# Nanobody recognition of an SCP2 domain-containing protein

The target was a bacterial SCP2 domain-containing protein.

Target sequence: METHMSDINECLKAANDFKDKMNDNLKVRKLLKRWNPLIHFDTRDSDIKLSFGMSGGMAVSVESGHVGNAELTVTFPTAKDLVDMFYGKLDPTPMYLSGDILVKGHQADVIKLDAITMIIWPEK

Starting nanobody sequence: QVQLQESGGGLVQAGGSLRLSCAASGNLEGVLYVGWYRQAPGKEREFVAGITLRGAYYADSVKGRFTISRDNAKNTVYLQMNSLKPEDTAVYYCAALDLEEDVWYWGQGTQVTVSS

The predicted pose of the binder on its target:
Amino acid sequence: METHMSDINECLKAANDFKDKMNDNLKVRKLLKRWNPLIHFDTRDSDIKLSFGMSGGMAVSVESGHVGNAELTVTFPTAKDLVDMFYGKLDPTPMYLSGDILVKGHQADVIKLDAITMIIWPEK
Amino acid sequence: QVQLQESGGGLVQAGGSLRLSCAASGNLEGVLYVGWYRQAPGKEREFVAGITLRGAYYADSVKGRFTISRDNAKNTVYLQMNSLKPEDTAVYYCAALDLEEDVWYWGQGTQVTVSS
Repeated sequence: METHMSDINECLKAANDFKDKMNDNLKVRKLLKRWNPLIHFDTRDSDIKLSFGMSGGMAVSVESGHVGNAELTVTFPTAKDLVDMFYGKLDPTPMYLSGDILVKGHQADVIKLDAITMIIWPEK
Repeated sequence: QVQLQESGGGLVQAGGSLRLSCAASGNLEGVLYVGWYRQAPGKEREFVAGITLRGAYYADSVKGRFTISRDNAKNTVYLQMNSLKPEDTAVYYCAALDLEEDVWYWGQGTQVTVSS
């Protein structure tokens, strides 16, 4: 566990910023209206765990820890990588294909996460 | 509601080239990913290459030899396969993920056979 105990606070802030940005986007709501996951995120380099809930194409919860029963768990190499994904600074797809990001559950759901980031954080 | 039609397969000698095409039709509004997968006899279907709005992705076994591209005017995704090896022999499938319907669509496949 790193000495930077503020890493969970940074991850939670990033997750909440992602939630707010996607919830302002009608295209995300339309495209993902049938995708209602509870997602567990964690990291390998630290003891970061958070839960991200979606319903009807909207993010409805962000919580510290792995709460509830998630059908999808996504494990990032570092807390920075997780933060960067939420801000659209990191493309998770090649990291998933290389095995650097691990997915437990429906494997193609990382493509859905990337699609959200592409829609809400337009390139430059 | 999405239909995928592969073409371009065939028999080719090792070291040769083929270009596969995947023509998509129907309601493509929710389709943000198209990929190529292959299945050799007695093996599981495996990822070959994929394309999203961010760009192209490749399996390690085909990097440097295969190139995926798209022509949005024709709703067609291509797989250029160069330096083909006998190990590339498989049925190649085009797949599209429709995010709105949360469903995968698959083509019927096209056979690629690489002889030594």

All structures and outcomes were computed rather than measured, with each effect judged by comparing predicted interfaces.

1. R54I/L97E made predicted binding weaker than that of the starting nanobody, the first template (the best design so far). Binder Arg54, in CDR2, had formed salt bridges with target Asp91 and Asp114, hydrogen-bonded to Thr117 and packed against Met118. Binder Leu97, in CDR3, had rested on target Ile111. The mutant could not be placed reliably on the target. Removing a paired charge and putting an acid against a nonpolar surface could both have been costly, but their effects were not separable.

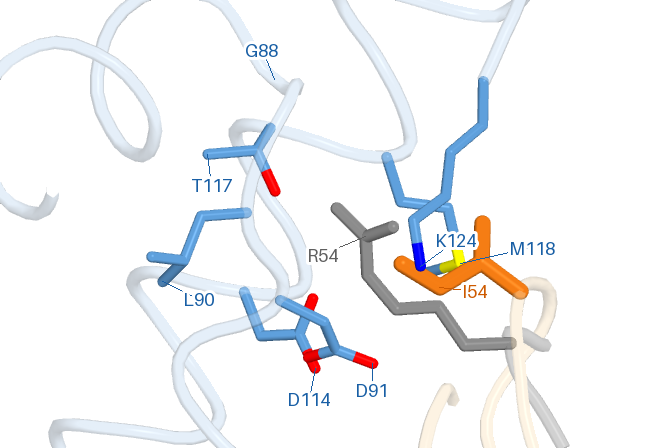
R54I is shown with the old side chain in gray, the new one in orange and target residues, including Asp91, Asp114 and Met118, in blue. Here and below, any dashes link polar atoms that lie close in one sampled model; the text counts only contacts that most of the models share.

2. With E29D, predicted binding remained essentially unchanged relative to the template. Binder Glu29, in CDR1, had formed a salt bridge with target Lys30, whereas aspartate, one methylene shorter, found no stable partner. The bridge apparently contributed little, as is common for ion pairs exposed to water. Glu29 was retained.

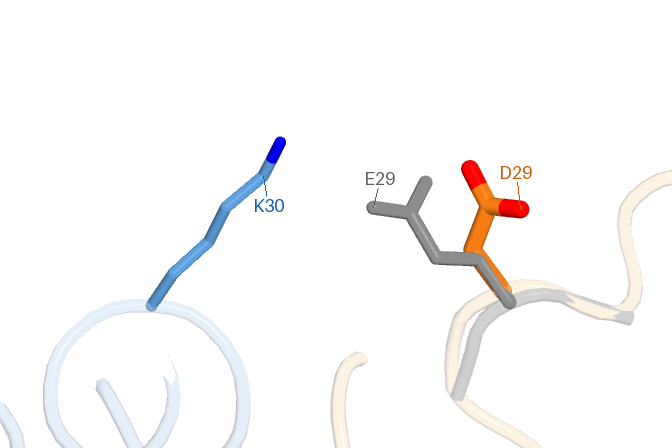
E29D is shown with target Lys30.

3. In silico, the affinity of the D102Y mutant declined relative to the template. Binder Asp102, in CDR3, had formed a salt bridge with target Lys112. With a bulky, neutral ring in its place, no dependable binding mode emerged, suggesting that the charge, the small size or both mattered.

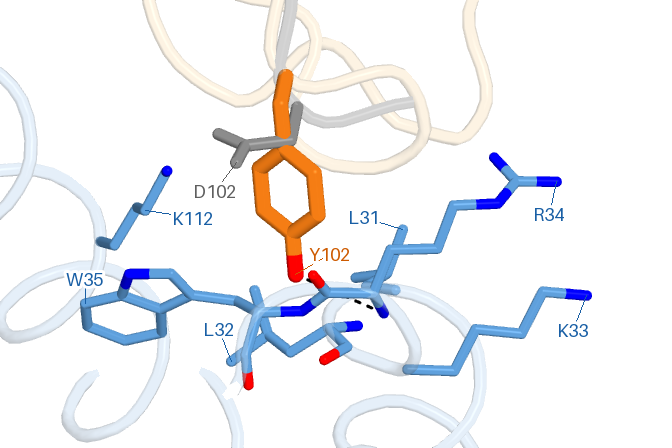
D102Y is shown with target residues including Arg34, Trp35 and Lys112.

4. E29Q made no appreciable difference to predicted binding and was not kept. Glutamine preserved the length of glutamate without its charge and held no lasting contact. The bridge to target Lys30 disappeared, as did a main-chain hydrogen bond between binder Glu100 and target Leu31. The ion pair at position 29 again appeared dispensable.

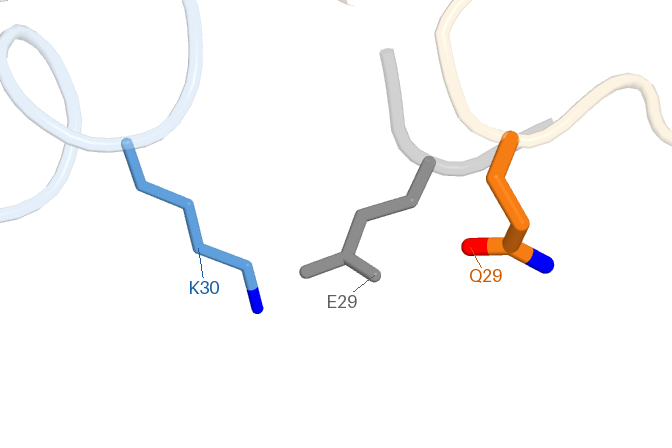
E29Q is shown with target Lys30.

5. With D102E, predicted binding deteriorated relative to the template. The negative charge that had paired with target Lys112 was conserved, yet the mutant had no well-defined position on the target. Charge alone thus seemed insufficient, perhaps because the extra methylene moved the carboxylate out of a favorable geometry.

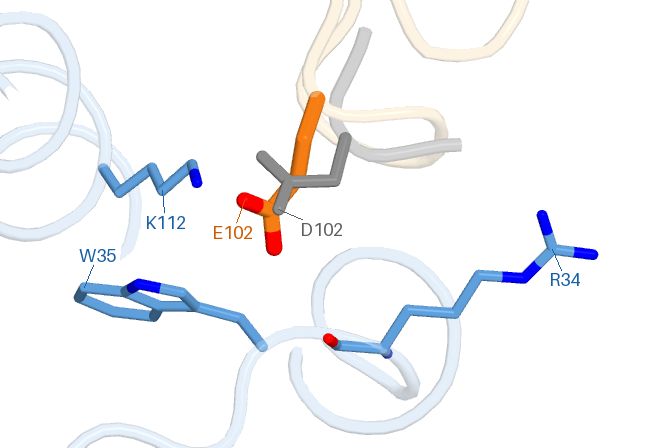
D102E is shown with target Arg34, Trp35 and Lys112.

6. The computed affinity of the R54Y mutant fell below that of the template. Tyrosine could offer packing and a hydrogen bond, but no positive charge to match target Asp91 and Asp114. Loss of those salt bridges was the likely cause, although the complex was too uncertain for new contacts to be assigned.

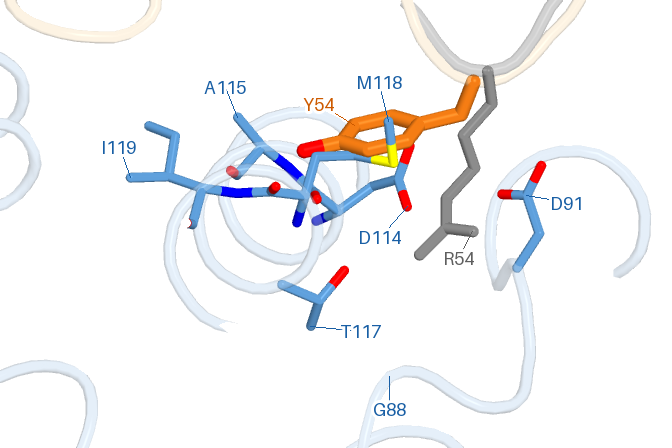
R54Y is laid onto the earlier design's pose, with target residues including Asp91, Asp114 and Met118.

7. L99K weakened predicted binding. Binder Leu99, in CDR3, had packed against target Leu32 and Lys112, and the mutant gave no trustworthy complex. In the original arrangement, lysine would have brought a positive charge beside both a hydrocarbon side chain and another lysine, a plausible double penalty.

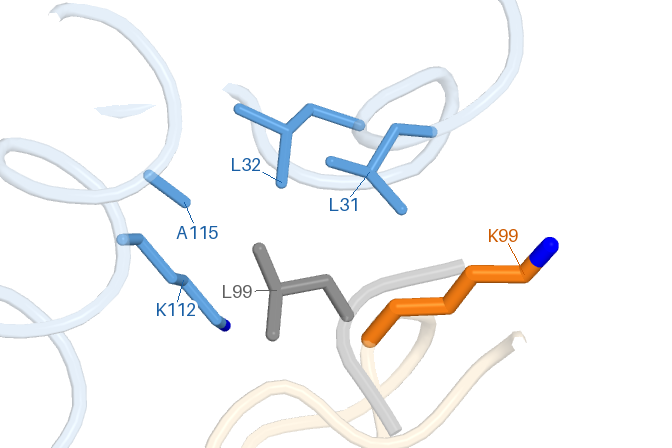
L99K is shown with target Leu31, Leu32, Lys112 and Ala115.

8. With E100L, predicted binding stayed near the level of the template. Binder Glu100, in CDR3, had lain against target Lys30 and Leu31 and shared a main-chain hydrogen bond with the latter. Leucine kept only the packing on Leu31, and binder Leu99 lost contact with target Leu32. The contacts did not explain why these losses were tolerated. Glu100 was retained.

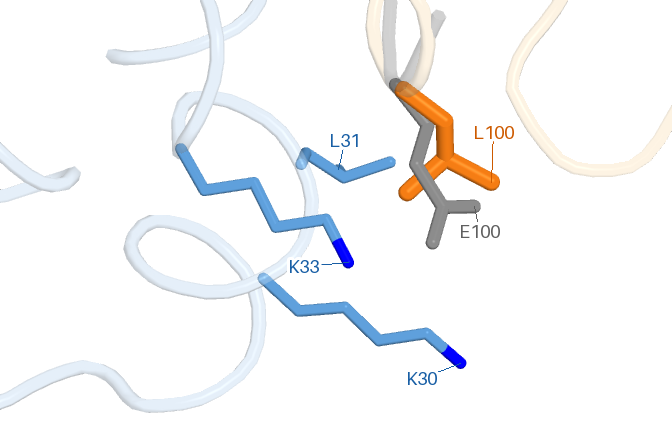
E100L is shown with target Lys30, Leu31 and Lys33.

9. In silico, the affinity of the Y33F mutant was on par with the template. Either ring at this CDR1 position packed against target Ile111, so the hydroxyl group seemed to add little in this background. The mutation was not adopted.

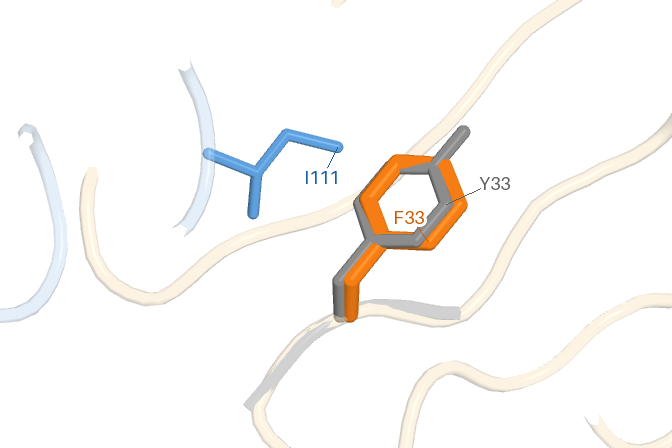
Y33F is shown with target Ile111.

10. L53P made predicted binding stronger, and the mutant became the template. Binder Leu53, in CDR2, had only grazed target Met118, whereas proline packed against it. Binder Thr52 also came to rest on Met118, and the backbone of binder Glu100 gained a hydrogen bond to target Arg34. By restricting the backbone, proline may have favored a loop shape that fitted around the methionine.

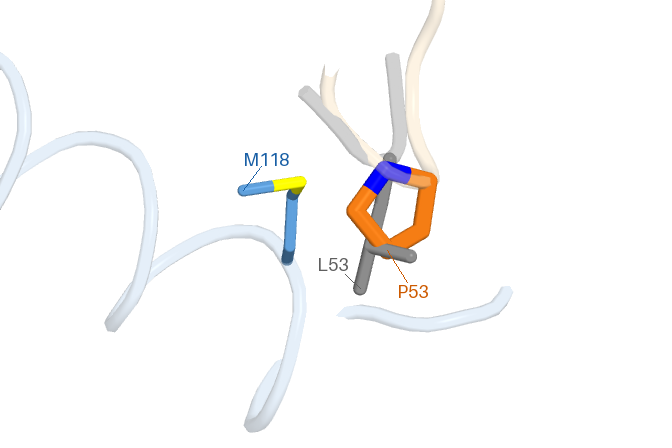
L53P is shown with target Met118.

11. With L97F, predicted binding improved greatly relative to the template. Binder Leu97 had by now been touching target Ile111 and Lys112; phenylalanine kept both and reached Ala108, a helical turn away. Three further contacts appeared: binder Leu32 packed against target Ala115, framework Tyr37 hydrogen-bonded to target Gln107, and binder Arg54 packed against target Thr117. The larger ring probably covered this helix face more fully and helped seat the surrounding residues. The mutation was carried forward.

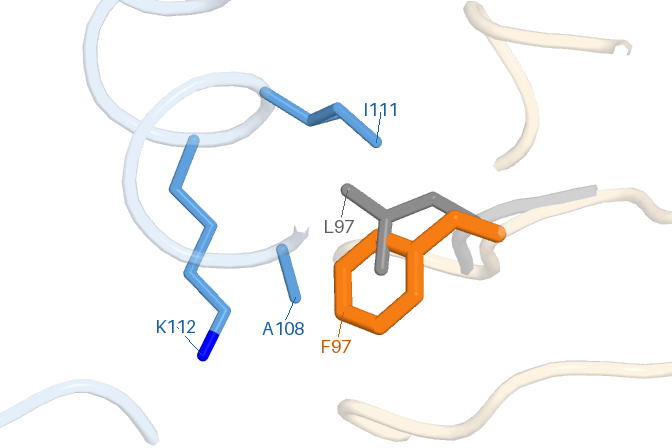
L97F is shown with target Ala108, Ile111 and Lys112.

12. The modelled affinity of the T52V mutant declined relative to the new template. Valine, nearly identical to threonine in shape, still packed against target Met118. Nearby in CDR2, however, Arg54 lost its packing on target Asp91 and Thr117 and its hydrogen bond to the Thr117 backbone. The threonine hydroxyl may therefore have acted indirectly, by helping to position the arginine.

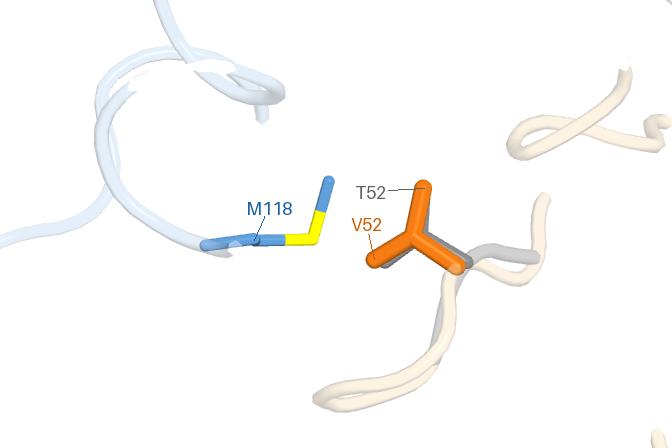
T52V is shown with target Met118.

13. P53Q/R54Y made predicted binding much weaker. Binder Gln53 gave up the contact that proline had made with target Met118. Tyr54 still touched that methionine but replaced neither the salt bridges to target Asp91 and Asp114 nor the hydrogen bonds to Thr117. The bond from the backbone of binder Glu100 to target Arg34 also vanished. R54Y had been unfavorable alone on the starting template, but the share of each mutation here was unresolved.

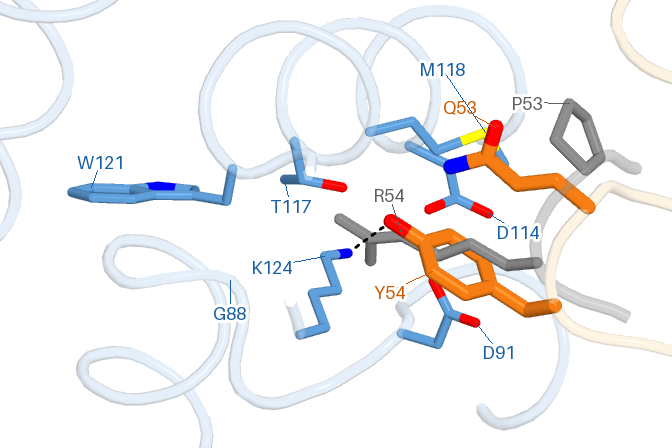
P53Q/R54Y is shown with target residues including Asp91, Asp114, Thr117 and Met118.

14. With R54G, predicted binding deteriorated relative to the template. Having no side chain, glycine merely brushed target Asp91 and Met118, and the polar network of the arginine was gone. Binder Leu32 also parted from target Ala115. A new salt bridge between binder Glu100 and target Lys30 did not make up the loss.

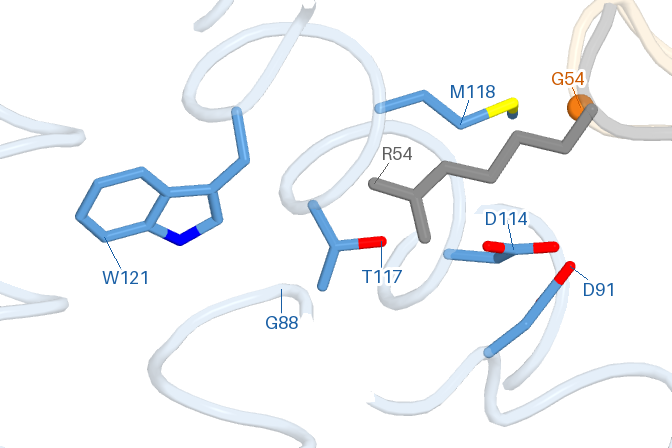
R54G is shown with target residues including Asp91, Asp114 and Met118.

15. In silico, the affinity of the R54Q/E100D mutant fell far below that of the template, and no reliable complex was obtained. Glutamine lacked the charge with which Arg54 had engaged the two target aspartates. Binder Glu100 had formed a salt bridge with target Lys33, packed against Leu31, and made backbone hydrogen bonds to Leu31 and Arg34. Shortening it may have added to the damage, but E100D was not tested alone.

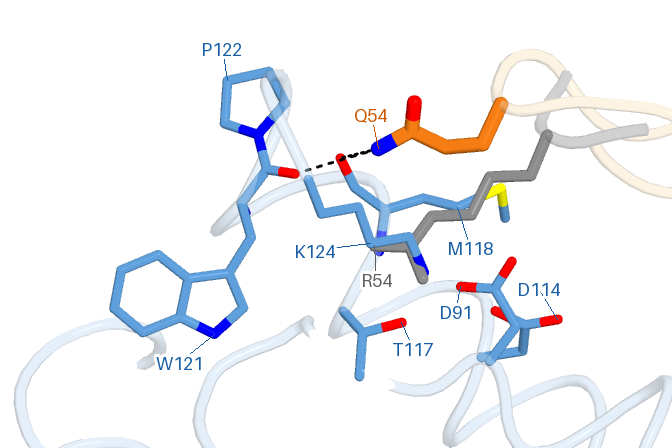
R54Q is shown with target residues including Asp91, Asp114 and Thr117.

16. L32Y strengthened predicted binding and entered the template. Binder Leu32, in CDR1, had packed against target Ala115 and Met118. Tyrosine lay against Ile111 and Ala115 and hydrogen-bonded to target Asp114. Binder Arg54 gained packing on Asp114 while losing its packing on Thr117 and its bond to that residue's backbone, and binder Thr52 left Met118. A ring with a polar tip seemed well suited to a nonpolar patch bordered by an acid.

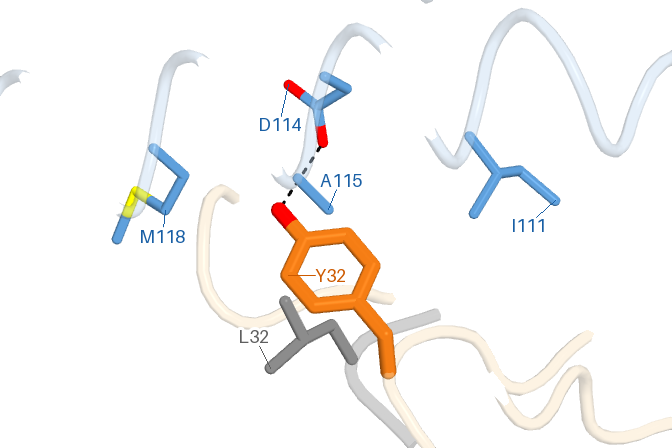
L32Y is shown with target Ile111, Asp114, Ala115 and Met118.

17. With G30N/Y32W, predicted binding remained comparable to the template. Neither glycine nor asparagine at CDR1 position 30 engaged the target consistently. Binder Trp32 exchanged the Ile111 contact and the Asp114 hydrogen bond for packing across target Ala115, Met118 and Ile119, and binder Pro53 gained contact with Met118. Added nonpolar contact may have balanced the lost bond. Neither mutation was kept.

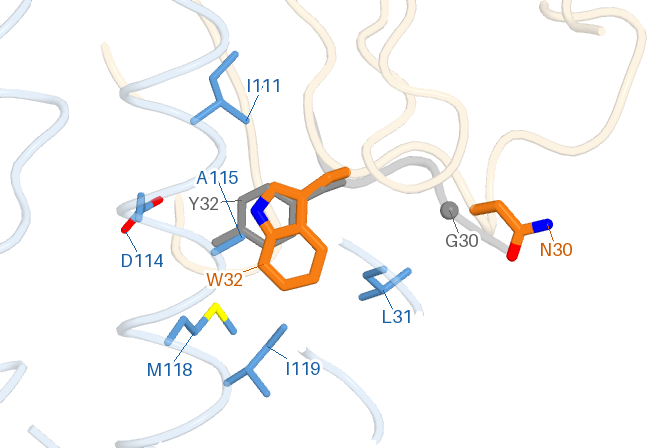
G30N/Y32W is shown with target residues including Leu31, Asp114, Ala115, Met118 and Ile119.

18. The computed affinity of the G30S/Y33W mutant improved over the template, and both mutations were carried forward. Binder Ser30 lightly touched target Leu31, where glycine had made no stable contact. Binder Tyr33 had packed against target Ile111 and hydrogen-bonded to Gln107; tryptophan dropped that bond but spanned Ile111 and Thr93. Binder Trp104 lost contact with target Ala108. The broader ring offered a plausible explanation, although its effect was not isolated from that of the serine.

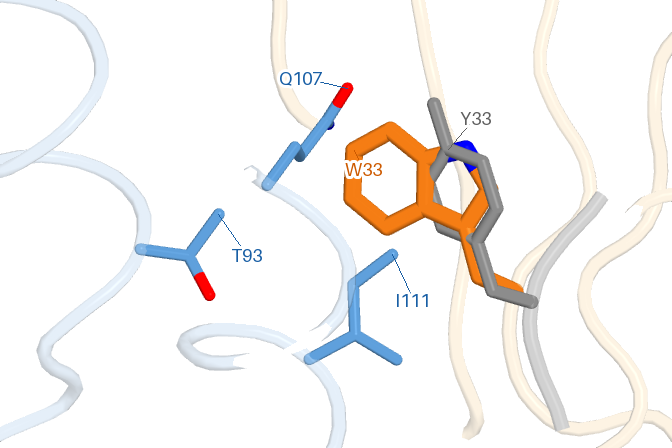
Y33W is shown with target Thr93, Gln107 and Ile111.

19. D102Y, introduced into this later template, again made predicted binding weaker. Aspartate had packed against target Arg34 and paired with Lys112. Tyrosine touched target Trp35, Ala108 and Lys112 and hydrogen-bonded to Asp109, while the backbone of binder Leu99 gained a bond to Lys112. However, the salt bridge was gone, and binder Glu100 lost its packing on target Leu31 and its backbone bonds to Leu31 and Arg34. The new contacts apparently came at the expense of a more favorable CDR3 arrangement.

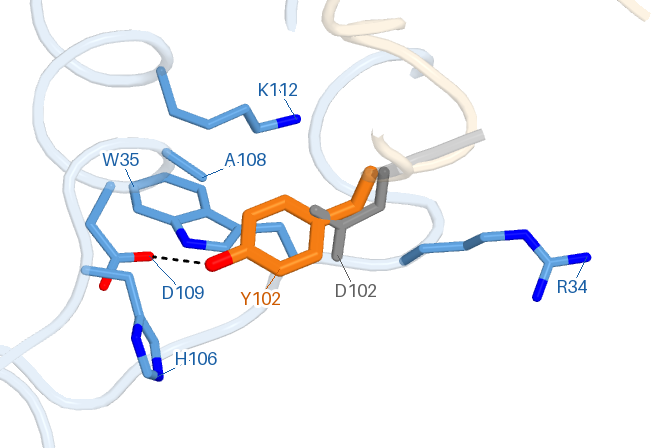
D102Y is shown with target residues including Arg34, Trp35, Asp109 and Lys112.

The best design overall was mutant 18, which carried G30S/L32Y/Y33W/L53P/L97F. Its interface was modelled with confidence, and its predicted binding was far stronger than that of the starting nanobody.

Final nanobody sequence: QVQLQESGGGLVQAGGSLRLSCAASGNLESVYWVGWYRQAPGKEREFVAGITPRGAYYADSVKGRFTISRDNAKNTVYLQMNSLKPEDTAVYYCAAFDLEEDVWYWGQGTQVTVSS

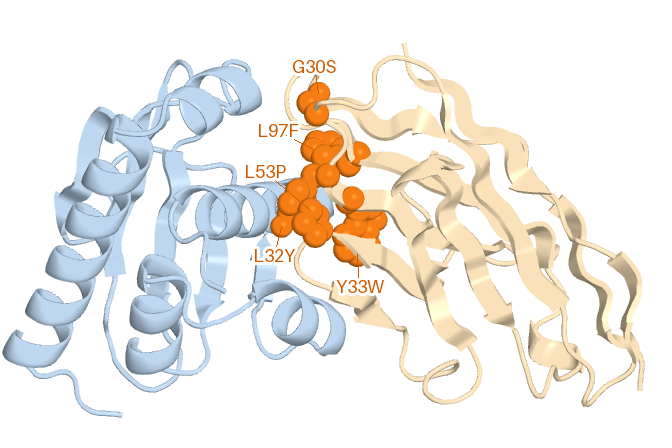
The whole final complex is shown with the target in pale blue, the binder in pale orange and the side chains that differ from the start as orange spheres.

Taken together, the predictions favored aromatic side chains over the helical target surface around Ile111. These were phenylalanine at binder position 97, tyrosine at 32, where it also reached target Asp114, and tryptophan at 33, tested only alongside Ser30. In CDR2, they favored Arg54 paired with target Asp91 and Asp114, supported by Thr52 and Pro53. In CDR3, they favored nonpolar Leu99 and the short acid Asp102, both against target Lys112. Binder Tyr37, Phe47, Tyr57, Glu101 and Trp104 also contacted the target but were never varied.

The predictions disfavored every mutant that lacked Arg54, as well as valine at 52, lysine at 99, and glutamate or tyrosine at 102. By contrast, the acids at binder positions 29 and 100 could each be removed from the starting design with little computed effect. The predicted gains came with improved packing that left the salt bridges of Arg54 and Asp102 intact.